Mutating a nanobody against an HPt domain protein

The starting design was a nanobody modelled against the helices of an HPt domain-containing protein from Alphaproteobacteria, using its three binding loops (CDR1 to CDR3) and part of its framework. All structures and binding changes described here were computed, not measured.

Target sequence: MIPDLSRIEWMPSPPLVPDDGPISLDLLRRMTLGDSELEREVLAMFSSQAVRLLERLQVLPEDAASVAHTLKGSARAVGALDVADAAEGLEMALRAGDPSDALAWLGTAVAQARAAISDMLGAA

Starting nanobody: QLQLVESGGGLVQAGGSLRLSCTASGSARLMGWFRQGPGKEREFVAVISTRSGYTYYVDSVKGRFTISRDNAKNTLYLQMNSLKSEDTAVYYCAANPFSGFDFDYWGKGTRVTVSS

Predicted starting complex, target first:
Amino acid sequence: MIPDLSRIEWMPSPPLVPDDGPISLDLLRRMTLGDSELEREVLAMFSSQAVRLLERLQVLPEDAASVAHTLKGSARAVGALDVADAAEGLEMALRAGDPSDALAWLGTAVAQARAAISDMLGAA
Amino acid sequence: QLQLVESGGGLVQAGGSLRLSCTASGSARLMGWFRQGPGKEREFVAVISTRSGYTYYVDSVKGRFTISRDNAKNTLYLQMNSLKSEDTAVYYCAANPFSGFDFDYWGKGTRVTVSS
């Protein structure tokens, strides 16, 4: 049990969770090579896809794990990392038992990401 | 490159308690505990999101185990109460690093033995 205090102490910002919101702009720009029109297109597509996939997940279809996996990948591609984390949690819950709490977590993450996307697309 | 070091395992009687610790060398978005009992496949136990604080537990440990994190120390804990013989396992700390995608980083494990 040896914490790496030198590495932990070298990260003086609040360690722990960045305050930059539901969409990582660094990841989004990397994935779109800085093309702002492409950024807007992928954000709009993800926002629509996320609600559609979440609705499918509410009824826990037989392919729910595959749906969650797809949402996880799409979220990572646009920088919606909280959605990706919640989707991964749902994948684990589907294998381990009752997914109800993981679905609630995913719903919250999707709602927050979509609100952020709406603001980004509306701000022009 | 993320290193995870577990501690706190040991021998305990059924009904007893143990607290496991896992110190991480860097940031992670998800951290969790997995375990592998004798002759069994490794199974998920608990996970915590470092951004939201959301936690999730496998049904068999709900109400008995509590996952928590000390963000300042980058240390993950698993408080295990009301231990049962079926909780006997090697417990592994795992992390999805801040820039990563899946649980790709694992500790070497700490053994928990629950005697009846």

Residues are numbered sequentially along each chain, not by an antibody scheme. The binder's Arg29 and Arg51 formed salt bridges with target Asp85 and Asp82, respectively. Binder Leu30, Ser49 and Tyr54 gathered around target Trp105, while binder Phe34, Phe44 and Phe103 covered target Met92.

The first design combined Thr50Val in CDR2 with Phe98Thr and Phe101Asp in CDR3. Thr50 had no stable contact, Phe98 touched target Pro18, and Phe101 lay against target Arg76, hydrogen bonding to it through the backbone. For this variant, predicted binding improved, making it the running best. Val50 had no stable partner, Thr98 still touched Pro18, and the new aspartate only grazed target Arg76 and Glu88. These contacts did not explain the gain.

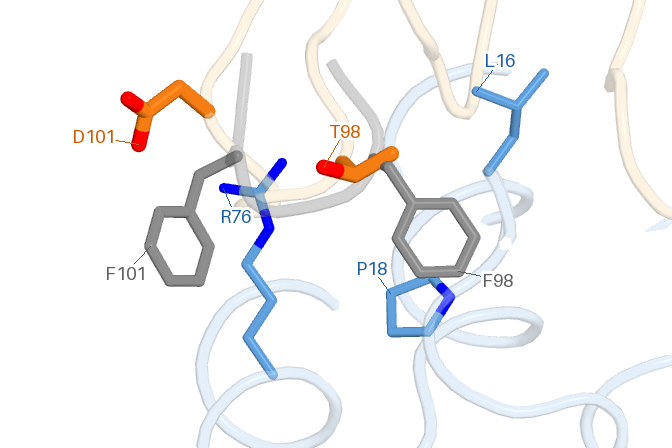
Phe101Asp and Phe98Thr beside target Leu16, Pro18 and Arg76, with old side chains gray, new ones orange and target residues blue. In every panel, a dashed line is a polar contact in that particular model; the description keeps to bonds found in a majority of the models.

Ser52Thr changed a CDR2 serine that brushed target Trp105. The variant outperformed the running best in predicted binding and replaced it. Thr52 only skimmed target Asp82 and Trp105, but binder Arg51, Tyr56 and Asn71 gained contacts with target Pro18, Ala102 and Val17, respectively. The branched threonine may have helped by settling the loop.

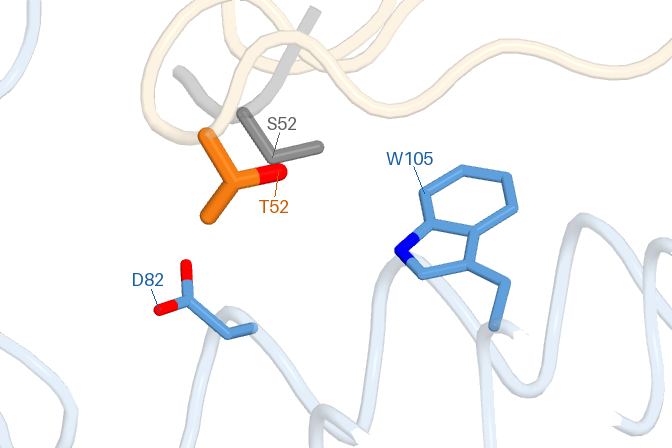
Ser52Thr with target Asp82 and Trp105.

Arg29Phe replaced the CDR1 arginine, which now rested on target Leu81 and paired with Asp82 and Asp85. Binding was predicted to be severely impaired. The variant could not be placed reliably on the target, plausibly because an uncharged ring cannot satisfy this acidic patch.

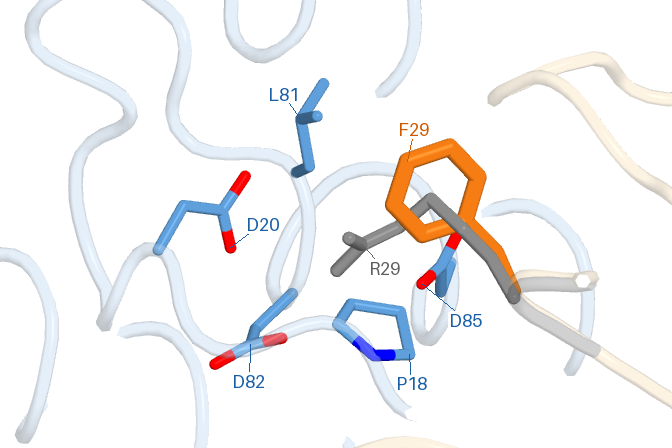
Arg29Phe laid onto the earlier pose, with target Pro18, Asp20, Leu81, Asp82 and Asp85.

Asp102Glu lengthened a CDR3 side chain that sat near the like charge of target Glu88. Predicted binding stayed about the same, and the mutation was not kept. Glu102 grazed Glu88, and binder Asn96 lost its hydrogen bond to that residue, apparently at little net cost.

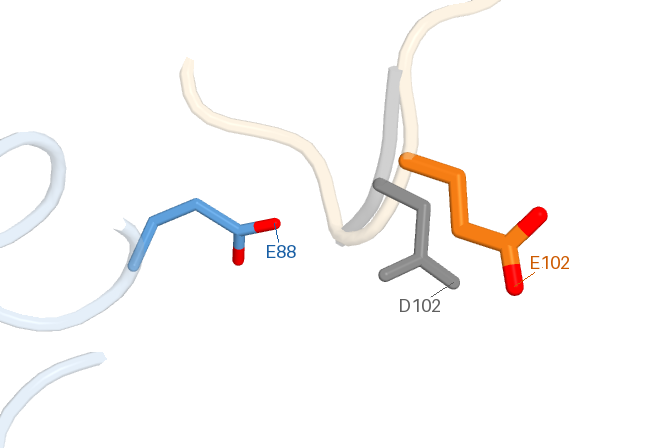
Asp102Glu with target Glu88.

The next design joined Pro97Ala, Ser99Leu and Asp102Glu in CDR3. Pro97 had no stable contact, Ser99 hydrogen bonded to target Arg76 and Asp85, and Asp102 lay near target Glu88. Modelled binding paralleled that of the running best, which stayed in place. Leu99 kept the backbone bond to Arg76 and packed against it and target Leu27, while binder Asp101 gained a salt bridge to target Lys72. These gains may have offset the lost bond to Asp85.

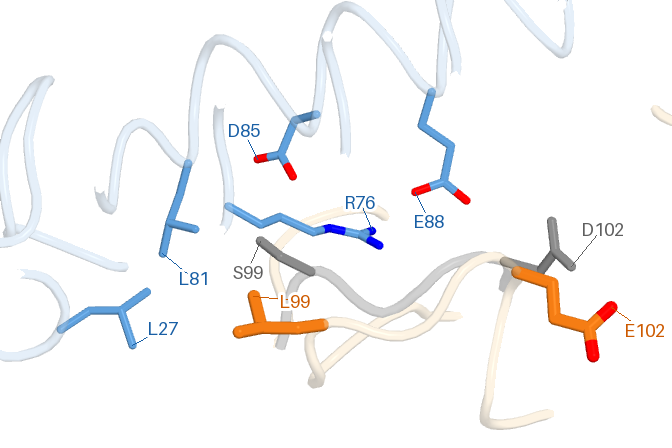
Ser99Leu and Asp102Glu with target Leu27, Arg76, Leu81, Asp85 and Glu88.

Val50Thr, Pro97Asp and Thr98Val came together. In the running best, Val50 rested on target Val17 and Pro18, while the other two had no lasting contacts. The variant was impaired in predicted binding. The pose shifted and Val98 reached target Leu81, but binder positions 50, 51 and 71 lost contacts with Val17 or Pro18. A polar threonine may suit that nonpolar stretch of loop poorly, though its effect was not isolated.

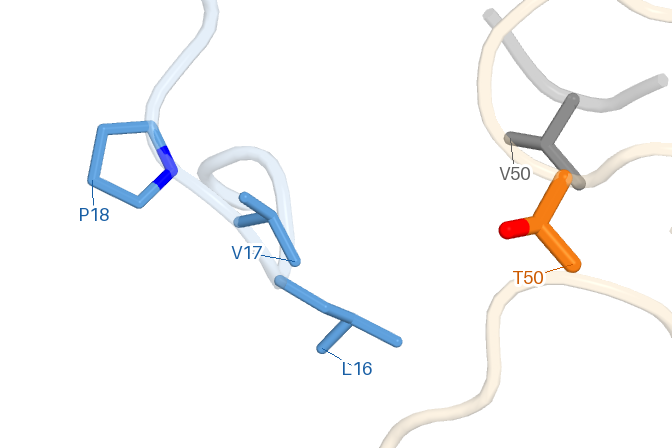
Val50Thr with target Leu16, Val17 and Pro18.

Another design carried Ser27Met, Arg51Ala and Ser99Asn, one in each CDR. Ser27 touched target Leu16, Arg51 lay along target Pro18 and Gly21 and paired with Asp82, and Ser99 bonded to target Arg76 and Asp85. Predicted binding deteriorated sharply, and no dependable pose emerged. Losing the arginine's charge and reach was a plausible cause, but either other mutation could have contributed.

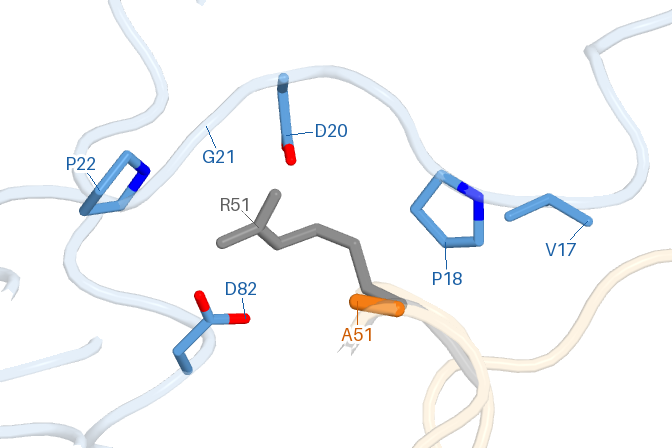
Arg51Ala laid onto the earlier pose, with target Val17, Pro18, Asp20, Gly21, Pro22 and Asp82.

Tyr56Leu, just after CDR2, replaced a ring that touched target Ala93, Ala102 and Trp105. The variant's computed binding far outperformed the running best, and the mutation was carried forward. Leu56 nestled against target Gly89, Asp101, Ala102 and Trp105, although binder Val58 left target Ala96. The compact leucine probably fitted better among the small helical residues beside the tryptophan.

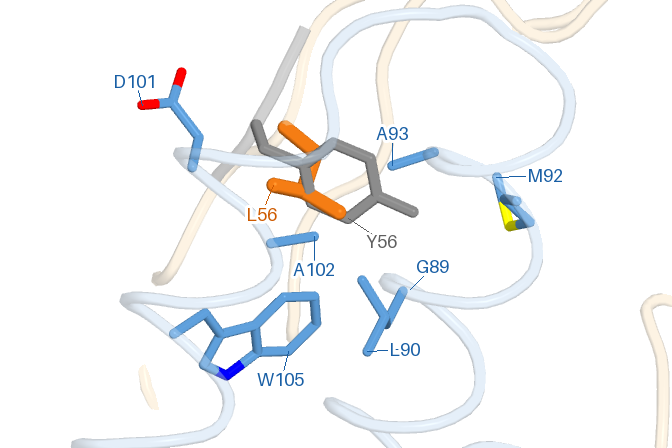
Tyr56Leu with target Gly89, Leu90, Met92, Ala93, Asp101, Ala102 and Trp105.

Arg29Met altered an arginine that by now touched target Pro18 and Leu81 and formed salt bridges with Asp20, Asp82 and Asp85. Binding was predicted to be impaired. Met29 retained only Leu81, while binder Leu30 lost target Trp105 and binder Val50 lost the target's loop. As with phenylalanine, nonpolar bulk seemed no substitute for positive charge.

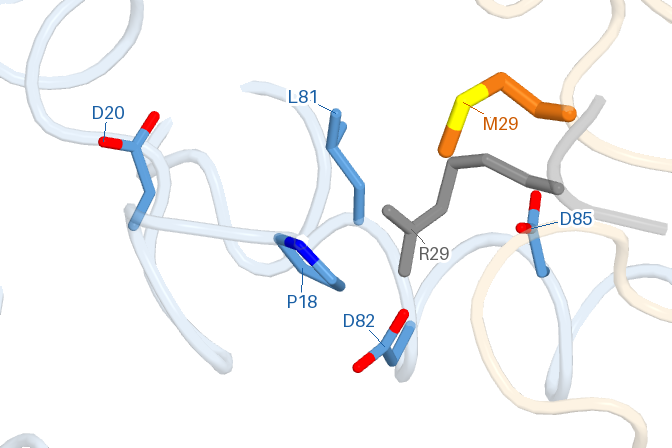
Arg29Met with target Pro18, Asp20, Leu81, Asp82 and Asp85.

Phe103Asn exchanged a CDR3 ring that lay on target Met92. For this variant, predicted binding deteriorated. Asn103 found no stable partner, and binder Asp104 moved near the like charge of target Glu88. A small polar amide presumably could not cover the methionine, and a new salt bridge from binder Asp102 to target Arg76 did not appear to compensate.

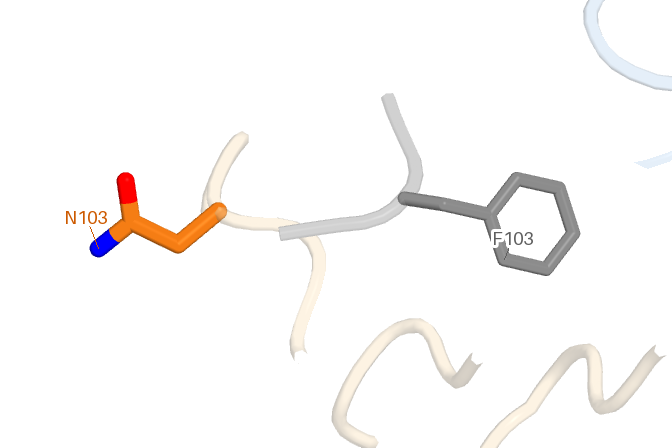
Phe103Asn, with the old binder laid onto the new pose.

Ser49Thr added a methyl group to a CDR2 serine packed against target Trp105. The variant fell far short of the running best in predicted binding. Thr49 still touched Trp105, but the pose shifted. Binder Arg51 gained a salt bridge to target Asp19, while contacts with target Leu16, Val17 and Asp20 were lost. There was probably little spare room beside the tryptophan.

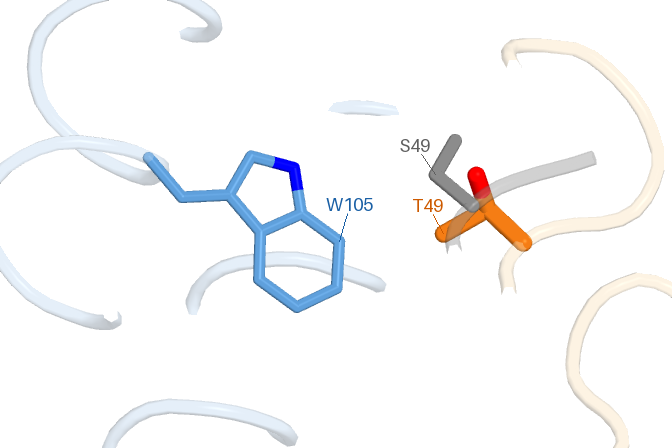
Ser49Thr with target Trp105.

Leu56Tyr was then tried with Thr98Pro and Ser99Leu. Leu56 filled the site beside target Trp105, Thr98 had no stable contact, and the backbone of Ser99 bonded to target Arg76. Modelled binding was greatly impaired. Tyr56 met target Ala93 and Asp98 instead of Trp105, Pro98 brushed target Leu81, and Leu99 touched target Leu27. Given the earlier single mutation at position 56, restoring tyrosine likely accounted for much of the loss.

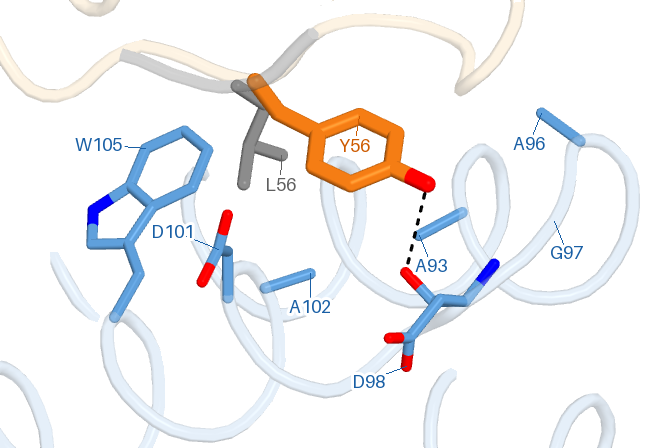
Leu56Tyr with target Ala93, Ala96, Gly97, Asp98, Asp101, Ala102 and Trp105.

Ser49Ile revisited the serine against target Trp105. Predicted binding deteriorated steeply, and the complex had no trustworthy pose. Polar threonine and nonpolar isoleucine both branch next to the backbone, which suggested that the trouble was crowding.

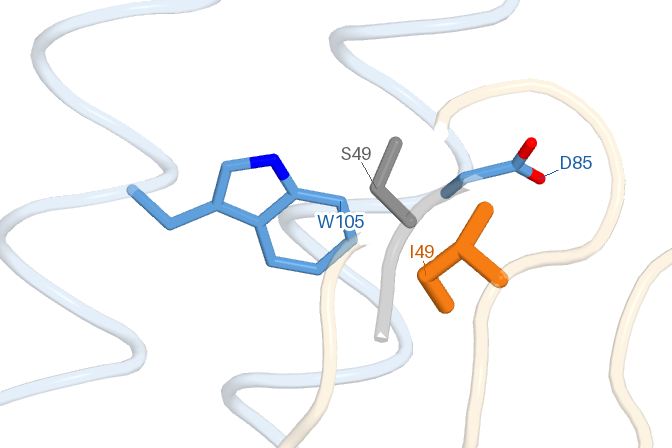
Ser49Ile with target Asp85 and Trp105.

Arg29Tyr, Thr52Gln and Asp102Thr formed the next design. Arg29 engaged the target's aspartates, Thr52 skimmed target Asp82 and Trp105, and Asp102 sat near target Glu88. In predicted binding, the variant underperformed the running best by a wide margin. Tyr29 hydrogen bonded to target Asp20 and Gln52 to target Trp105 and Gln112, while Thr102 had no stable partner. The new bonds probably could not replace the arginine's salt bridges, although the three effects were not separated.

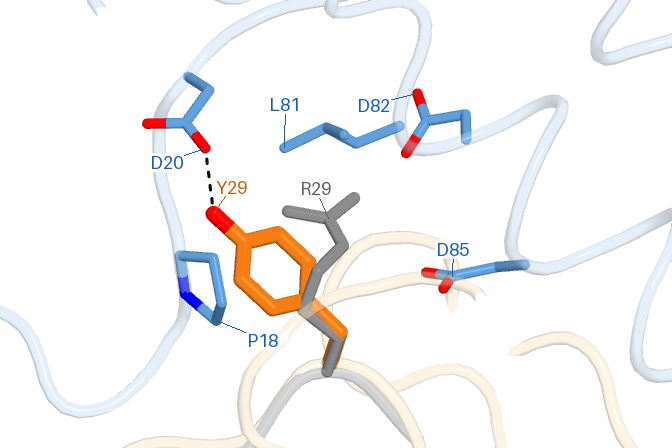
Arg29Tyr with target Pro18, Asp20, Leu81, Asp82 and Asp85.

Asp102Glu, at the aspartate near target Glu88, was tried again with Leu56 now present. Computed binding was essentially unchanged, and aspartate stayed. As before, Glu102 grazed Glu88 and binder Asn96 lost its hydrogen bond, so the acid's length seemed to matter little.

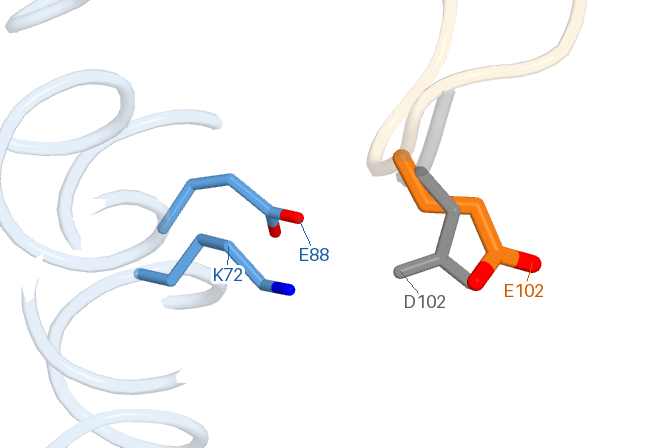
Asp102Glu with target Lys72 and Glu88.

Arg29Met and Leu30Ile in CDR1 were combined with Val47Trp in the framework. Arg29 held the acidic patch, Leu30 touched target Asp85, Glu88 and Trp105, and Val47 touched target Met92. Predicted binding deteriorated greatly, leaving the nanobody's placement uncertain. Arg29Met alone had cost less, so the reshaped residue 30 or the bulky tryptophan probably added to the damage.

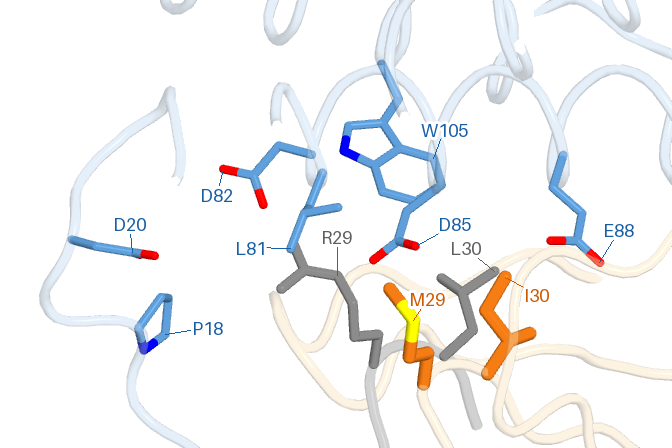
Arg29Met and Leu30Ile with target Pro18, Asp20, Leu81, Asp82, Asp85, Glu88 and Trp105.

Asp101His replaced a binder CDR3 aspartate that formed a salt bridge with target Arg76. The variant's expected binding paralleled that of the running best, and it was not adopted. His101 only brushed Arg76, suggesting that this salt bridge contributed little.

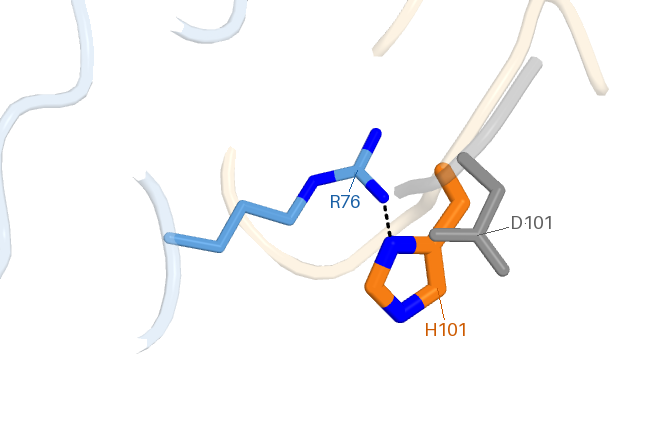
Binder Asp101His with target Arg76.

The best design overall carried Thr50Val, Ser52Thr, Tyr56Leu, Phe98Thr and Phe101Asp. It was predicted to bind far better than the start, with a confidently modelled interface.

Final nanobody: QLQLVESGGGLVQAGGSLRLSCTASGSARLMGWFRQGPGKEREFVAVISVRTGYTLYVDSVKGRFTISRDNAKNTLYLQMNSLKSEDTAVYYCAANPTSGDDFDYWGKGTRVTVSS

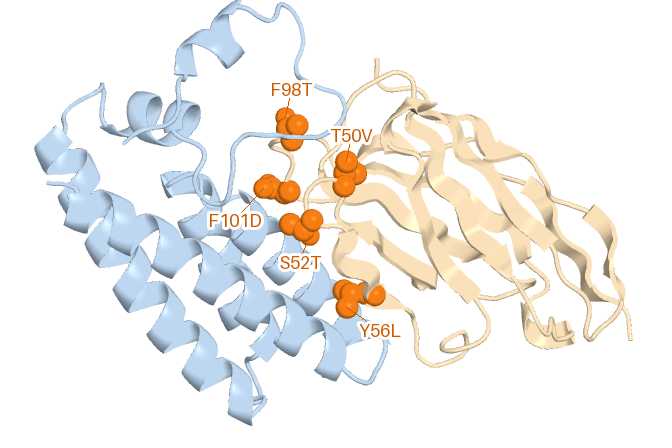
The final complex, with the target pale blue, the binder pale orange and side chains that differ from the start as orange spheres.

Against this target, the predictions favor a binder with arginine at position 29, facing target Asp20, Asp82 and Asp85. Around target Trp105, they favor a small serine at binder position 49 and leucine over tyrosine at 56, with threonine nearby at 52. They also favor nonpolar cover for target Met92, including the binder's Phe103. Binder Val50 and Arg51 appear to suit the target loop around Pro18, though both were changed only alongside other residues. Binder positions 101 and 102 are more forgiving, accepting histidine and glutamate, respectively. The changes to avoid, by these predictions, are an uncharged residue at 29, a branched one at 49, tyrosine at 56 and a small polar side chain at 103.